# Editing a minibinder against a DUF4375 protein

The target is a DUF4375 domain-containing protein from Bacteroidota.

Target sequence: MKKEELIANIQSAFKDVKLEDGIGLWEAQGIDDYADAKTMLELRKKDERENWNAISYKDISLCASSLSFFDAKGMRFCLPKFLIFDILEQQVVDGTEFYSVDVLFTLGYNLDKEYQKRRFSLLDKTQKESITYYLKYKLNAIENRYEKYSADYGSSLDAVCEDPEYFNLYKILNEWEEILRKDK

Starting binder: REELEELFEAVIEAFRAFEEFAQELDEEDDDDDDDDDDDERRRRRREREVRKAYREFFRIYRRYWRALERS

Modelled complex:
């Protein structure tokens, strides 16, 4: 799947998802910051709740902790923007701790644990399928780099089978395909 | 060329270091339970710390990736 097709798939899969009463981008960051009750209320009021596309990449970059502190509604609402951010390889203002690849880590961390299962529990089948397409896109990007390099550079080109990020991505993809297979 | 092989070895070592760190943090500490808000916040902070270790690996991986693209 090409980059543009993948983005369109994510837009379609998460179309009309609303944050509702969930924990959004700024509120999630406030939880990690131990913000007081007044500040938490202000952060919650800052959060976009109706159109996840309106969440800015700058705001995502400023909220380096939020991926770990969303509830299930927050994850469902914000995840598509994080995926697109990584796909587009957006550059952000220097000095932020956020990396666009953070979403990939989050998709593979502790998927067998109940707290993490709860955070993904509101995704429907189409939304889970879009995650697998994102993971396949990332895998294919690695394969294409090695395929392009394959000619006379020998030993390092057999390295696709030894590339630890490729193996890591493949493991994450298998976990999400298992999640999909168990969907009723 | 020789630089590319050195970067690849660094990638392998960095990923192994990341995995060891992640495994140490994931020991049993969070096997259970749940209802305590402090325990859940502690698990989520641990996730954040493991993610930081992944970023350190990825910095090295990105250098290798870019070197591979240039050759």

Nothing here was measured: every structure and outcome comes from a prediction model.

## The core of the interface

Is the binder mutant E47M/R55M/L68Y worth pursuing?

Prediction: No, it binds worse than the starting design, which remains the template. Binder E47, on helix 2, hydrogen-bonds to target S68 and Y115 and forms a salt bridge with R119. Methionine touches more residues but makes none of these bonds. M55 also loses a salt bridge, to target D102, and Y68 loses contact with target R145 and Y146. Added packing apparently fails to repay these losses.

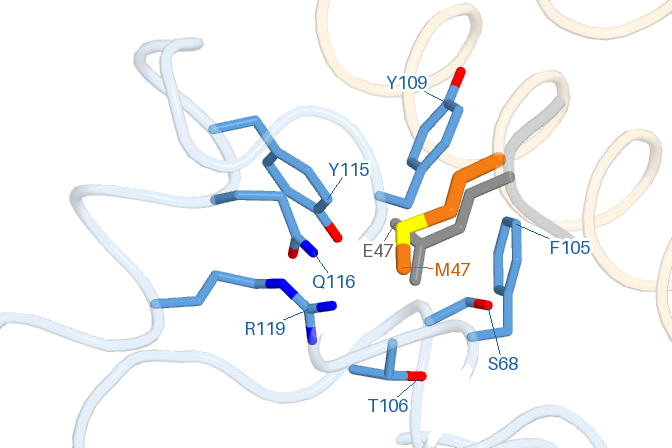
E47M (old side chain gray, new orange) beside target S68, Y115 and R119 (blue). Dashes in these pictures mark polar contacts in a single prediction; the text follows the consensus of the predictions, so the two can differ.

Does F15E/R41E/E47Q strengthen the binder's hold on the target?

Prediction: No, binding gets much weaker, with no reliable pose to inspect. In the template, F15 on helix 1 rests against target P164 and N168, and R41 against target Y34. Both become acidic, while Q47 lacks the charge to pair with target R119. Any of these could contribute.

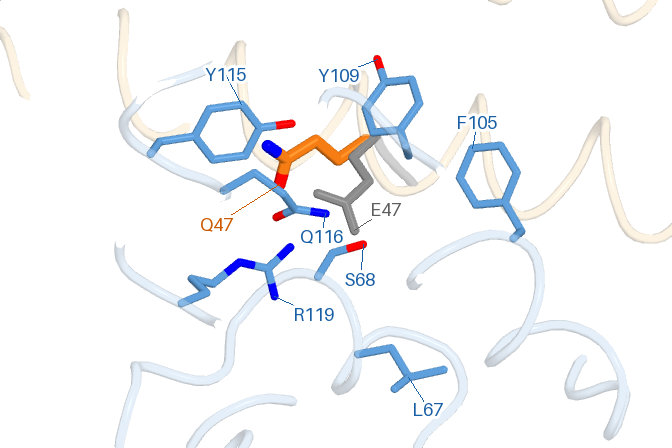
E47Q, overlaid on the template's pose, near target S68, Y115 and R119.

Is F18K/E47Q/F57K likely to gain or lose affinity?

Prediction: Likely to lose a great deal, and its placement is uncertain. Binder F18 and F57 lie against target F105 and E165, respectively. Lysines may disrupt this aromatic packing, and the charge at 47 is again missing.

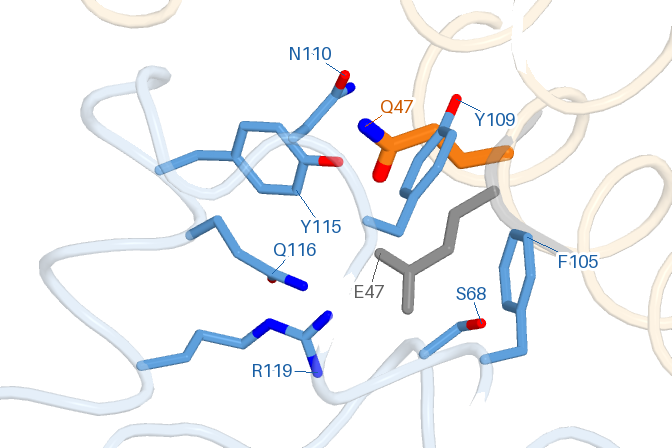
E47Q, superimposed on the template's pose, with target Y109, Y115 and R119.

## Around the loop between the helices

In what direction, if any, would L25M/D26S/R43I move binding?

Prediction: Upward, and this mutant becomes the template. Near the end of helix 1, S26 trades aspartate's hydrogen bond to target Y109 for one to N110, which binder D29 now also bonds to. I43 keeps arginine's contact with target Y115, while M25 only grazes Y109. The new bonds may help, as may removing a positive charge near target R118 and R119.

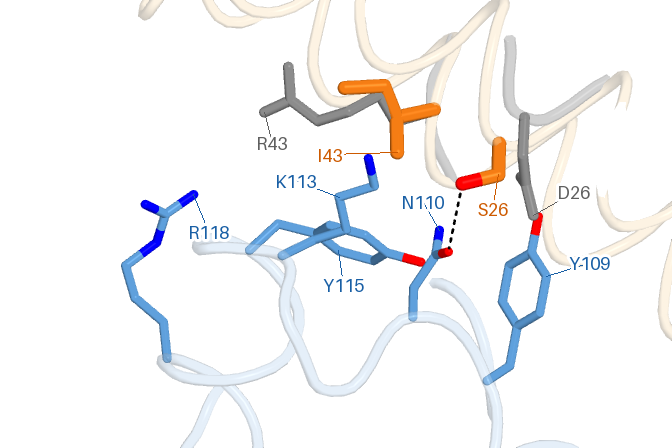
D26S and R43I with target Y109, N110 and Y115.

Does D34P/R44L/W65R strengthen binding to the target?

Prediction: Yes, it strengthens binding, and these edits join the template. Binder R44 hydrogen-bonds to the backbone of target S68 and F70 but sits close to the like-charged R119. Leucine gives up those bonds and keeps the packing on target F69 and Y115, plausibly relieving repulsion. P34 barely reaches the target, but its loop neighbor D35 takes over from E40 in pairing with target R118. R65 brings a like charge beside target R145, so not every edit need be helping.

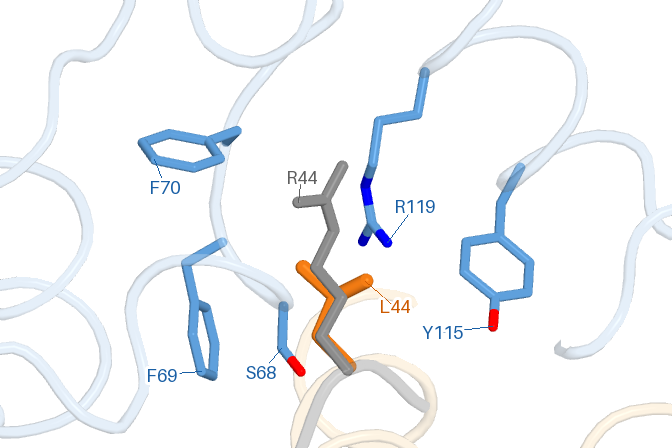
R44L among target S68, F69, Y115 and R119.

## Along helix 2

Does L44Y/R55E/F58L leave affinity intact?

Prediction: Yes, affinity is about the same, and the template stays. Y44 keeps leucine's contacts and adds target R119. E55 loses arginine's salt bridge to target D102 and all other steady contact, while L58 shifts from target V101 and E165 to D102. Either the bridge is dispensable or other changes offset its loss.

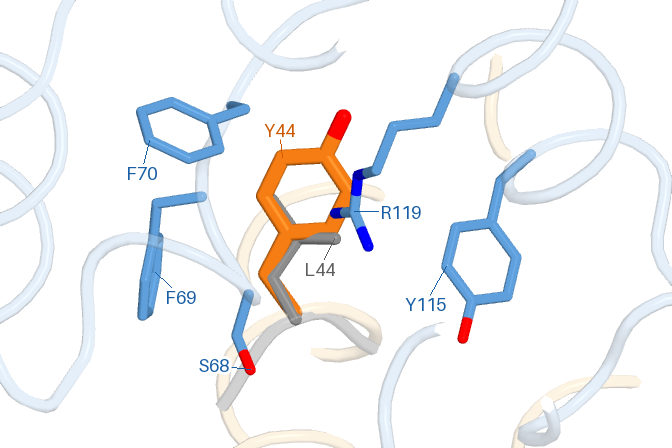
L44Y beside target F69, Y115 and R119.

Is the E47M/F57L/Y64L mutant worth pursuing for binding?

Prediction: No, it binds far worse, and no dependable pose emerges. Methionine cannot make E47's polar bonds. The leucines replace rings that rest on target P164 and Y146, and L64 lacks the hydroxyl that bonds to Y146. The blame cannot be divided among the edits.

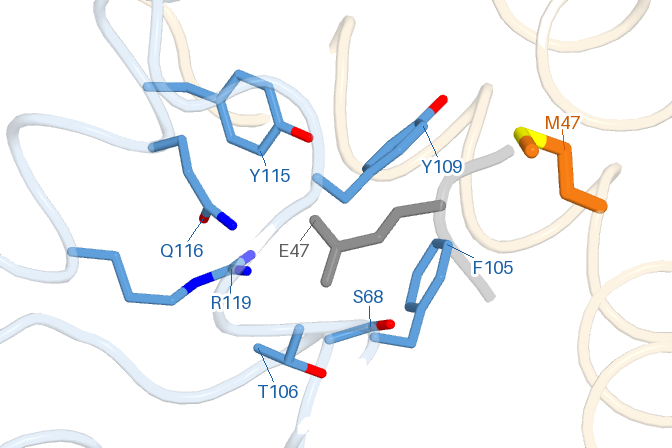
E47M, placed on the template's pose, with target S68, Y115 and R119.

Does F15L/R45A/E47R tighten the binder's grip?

Prediction: No, binding gets weaker. R47 puts a positive charge beside target R119, turning an attraction into a likely repulsion. A45 loses arginine's salt bridge to target D32 and its contacts with I31, Y34 and F69, although binder R48 picks up some of them. L15 still touches target P164 but no longer N168.

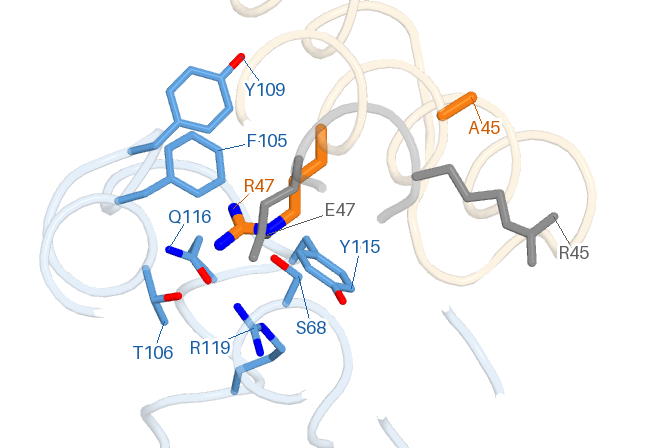
E47R and R45A, with target S68, Y115 and R119 among the residues drawn.

## The target's D32 patch and its surroundings

Is R41Q/R45F/V50T likely to gain or lose affinity?

Prediction: Likely neither, so the template is kept. F45 gives up arginine's polar bonds but lies against target D32, Y34 and F69, suggesting that packing can substitute here. T50, similar in shape to valine, still touches target F105 and Y109. Position 41 has only glancing contact before and after.

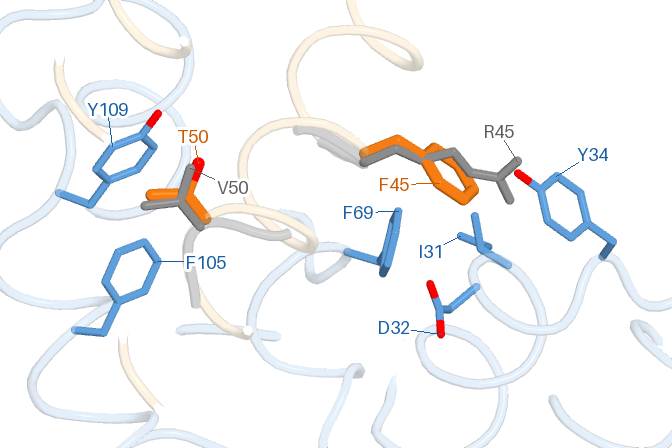
R45F and V50T with target D32, Y34, F69, F105 and Y109.

Which way, if any, would R45K/R48H/S71M move binding?

Prediction: Neither way; it stays about level. K45 preserves the salt bridge to target D32, while H48 gives up its own and hydrogen-bonds to target S65. One positive partner for D32 may be enough. At the binder's tip, M71 keeps contact with target Y149 but loses Y153.

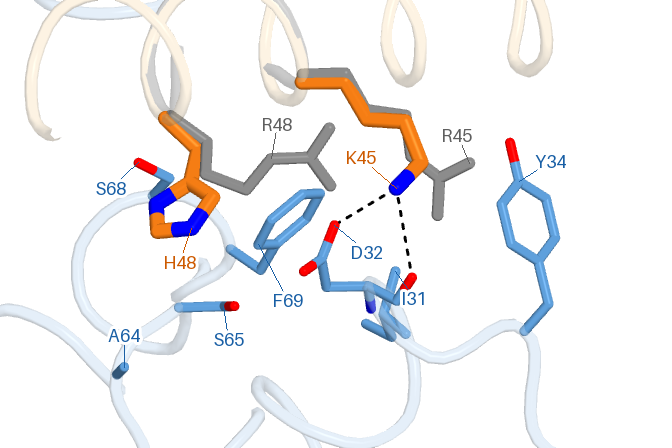
R45K and R48H near target D32, Y34 and S65.

Does L44I/E47S/S71F strengthen binding?

Prediction: No, binding gets weaker. I44 touches the same target rings as leucine, and F71, like the tolerated methionine, touches only Y149. That makes S47 the likeliest cause: it keeps contact with target Y109 but loses the bonds to S68, Y115 and R119. Helix 1 also loses its hydrogen bonds to target N110 and K113.

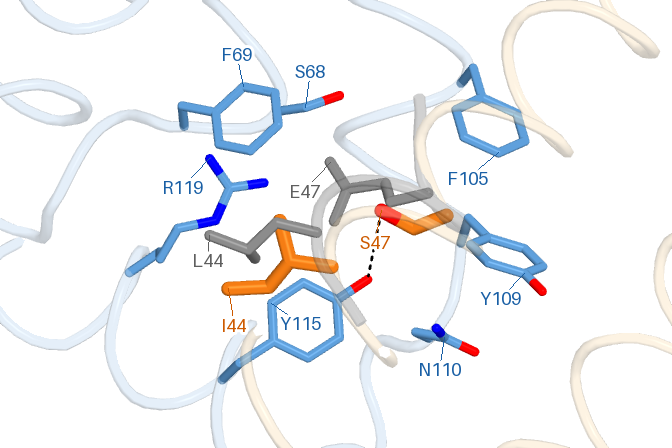
E47S and L44I with target S68, F69, Y115 and R119.

Does D29T/R55F/S71M leave affinity intact?

Prediction: Yes, affinity roughly holds, and the template is unchanged. T29 exchanges a hydrogen bond to target N110 for packing on K113 and Y115. F55 leaves target D102 and settles against F98, again suggesting that this salt bridge is optional. M71 retains both of serine's tyrosine contacts.

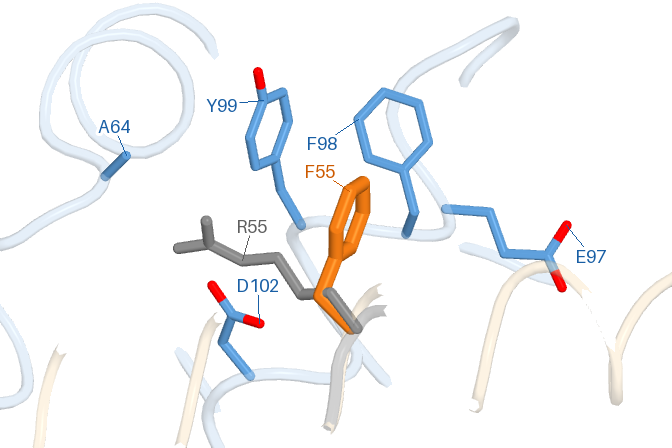
R55F near target F98, Y99 and D102.

## The target's aromatic surfaces

Is L4E/V50E/Y54E worth pursuing for binding?

Prediction: No, it binds much worse, and its position on the target is unresolved. In the template, L4 rests on target Y149, V50 on F105 and Y109, and Y54 on V101 and F105, with a hydrogen bond to E165. Burying glutamates against these largely nonpolar surfaces is probably costly, and E165 could repel E54.

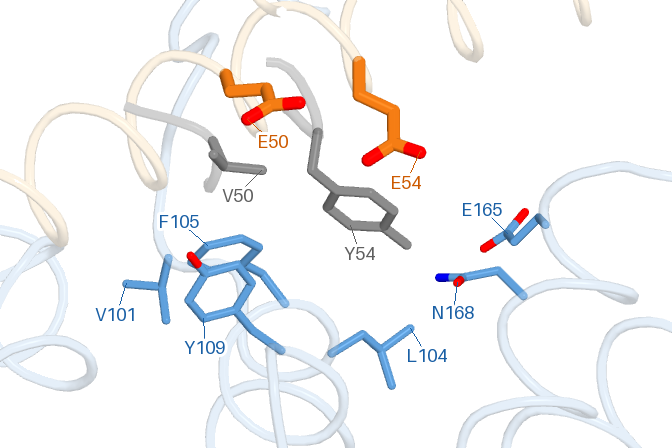
Y54E and V50E, with target V101, F105, Y109 and E165.

Does R41F/R45K/L68K strengthen the binder's hold?

Prediction: No, binding stays roughly where it was. F41 turns a glancing contact into packing on target I31, Y34 and F69, and K45 keeps the bridge to D32. K68 stays on target Y149 and bonds to the L157 backbone, but both it and binder Y64 lose target Y146. Gains and losses may cancel.

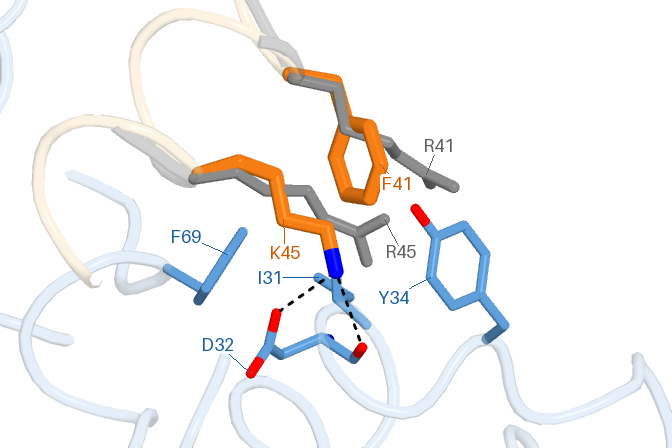
R45K and R41F beside target I31, D32, Y34 and F69.

Is R48K/R55Q/S71Q likely to gain or lose affinity?

Prediction: Likely neither; affinity probably holds. K48 preserves the salt bridge to target D32, and Q55 replaces its bridge to D102 with a hydrogen bond. Q71 stays against target Y149 and Y153. Each edit keeps its main partner, which may explain the tolerance.

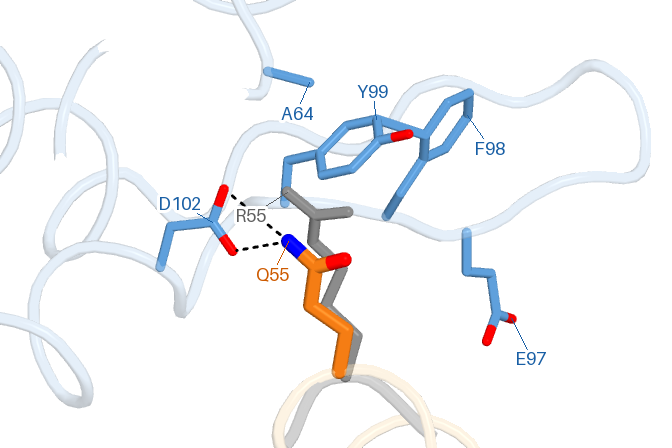
R55Q with target Y99 and D102.

In what direction, if any, would F18V/L44V/R48L move binding?

Prediction: Sharply downward. V18 no longer reaches target F105, V44 keeps F69 but loses Y115, and L48 gives up the D32 salt bridge for faint contacts. Several helix 1 contacts also disappear. Since histidine at 48 is tolerated without that bridge, lost packing seems the likelier cause.

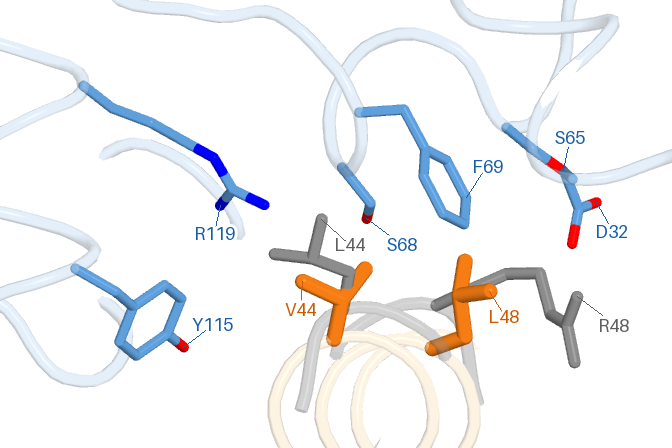
L44V and R48L with target D32, F69 and Y115.

## What this target wants

The best design carries L25M/D26S/D34P/R43I/R44L/W65R. It has a confidently modelled interface and is predicted to bind far better than the start.

Final binder: REELEELFEAVIEAFRAFEEFAQEMSEEDDDDDPDDDDDERRILRREREVRKAYREFFRIYRRYRRALERS

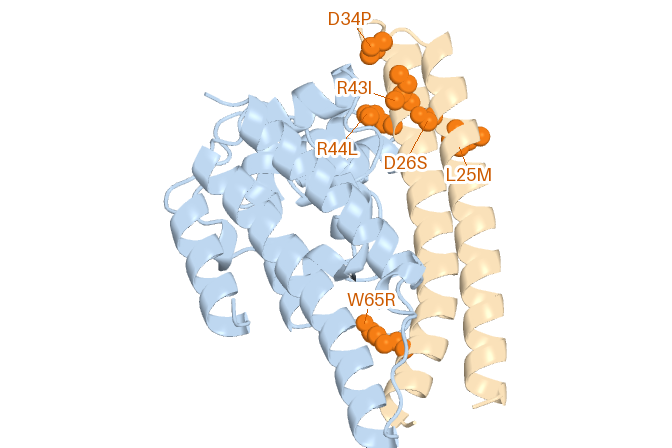
The final complex, with the target pale blue, the binder pale orange and the edited side chains as orange spheres.

Because the edits come in groups, each position's role is an inference. The predictions most consistently favor glutamate at binder position 47, bonded to target S68, Y115 and R119. Every mutant that replaces it fares worse.

They also favor a nonpolar core: binder F18, V50 and Y54 around target F105, and F15 and F57 against P164. Threonine is tolerated at 50, but mutants that put charges into this core or shrink its rings lose predicted affinity.

Near the loop, the favored design has uncharged side chains at 43 and 44 that reach target Y115, and S26 bonded to N110. Leucine or tyrosine suits 44. Position 45 accepts arginine, lysine or phenylalanine against target D32 and Y34, and 48 accepts arginine, lysine or histidine. Positions 41, 55 and 71 are more permissive.

The predictions argue against placing positive charge beside target R119, burying acids against its aromatic residues, and trading E47's polar bonds for extra packing.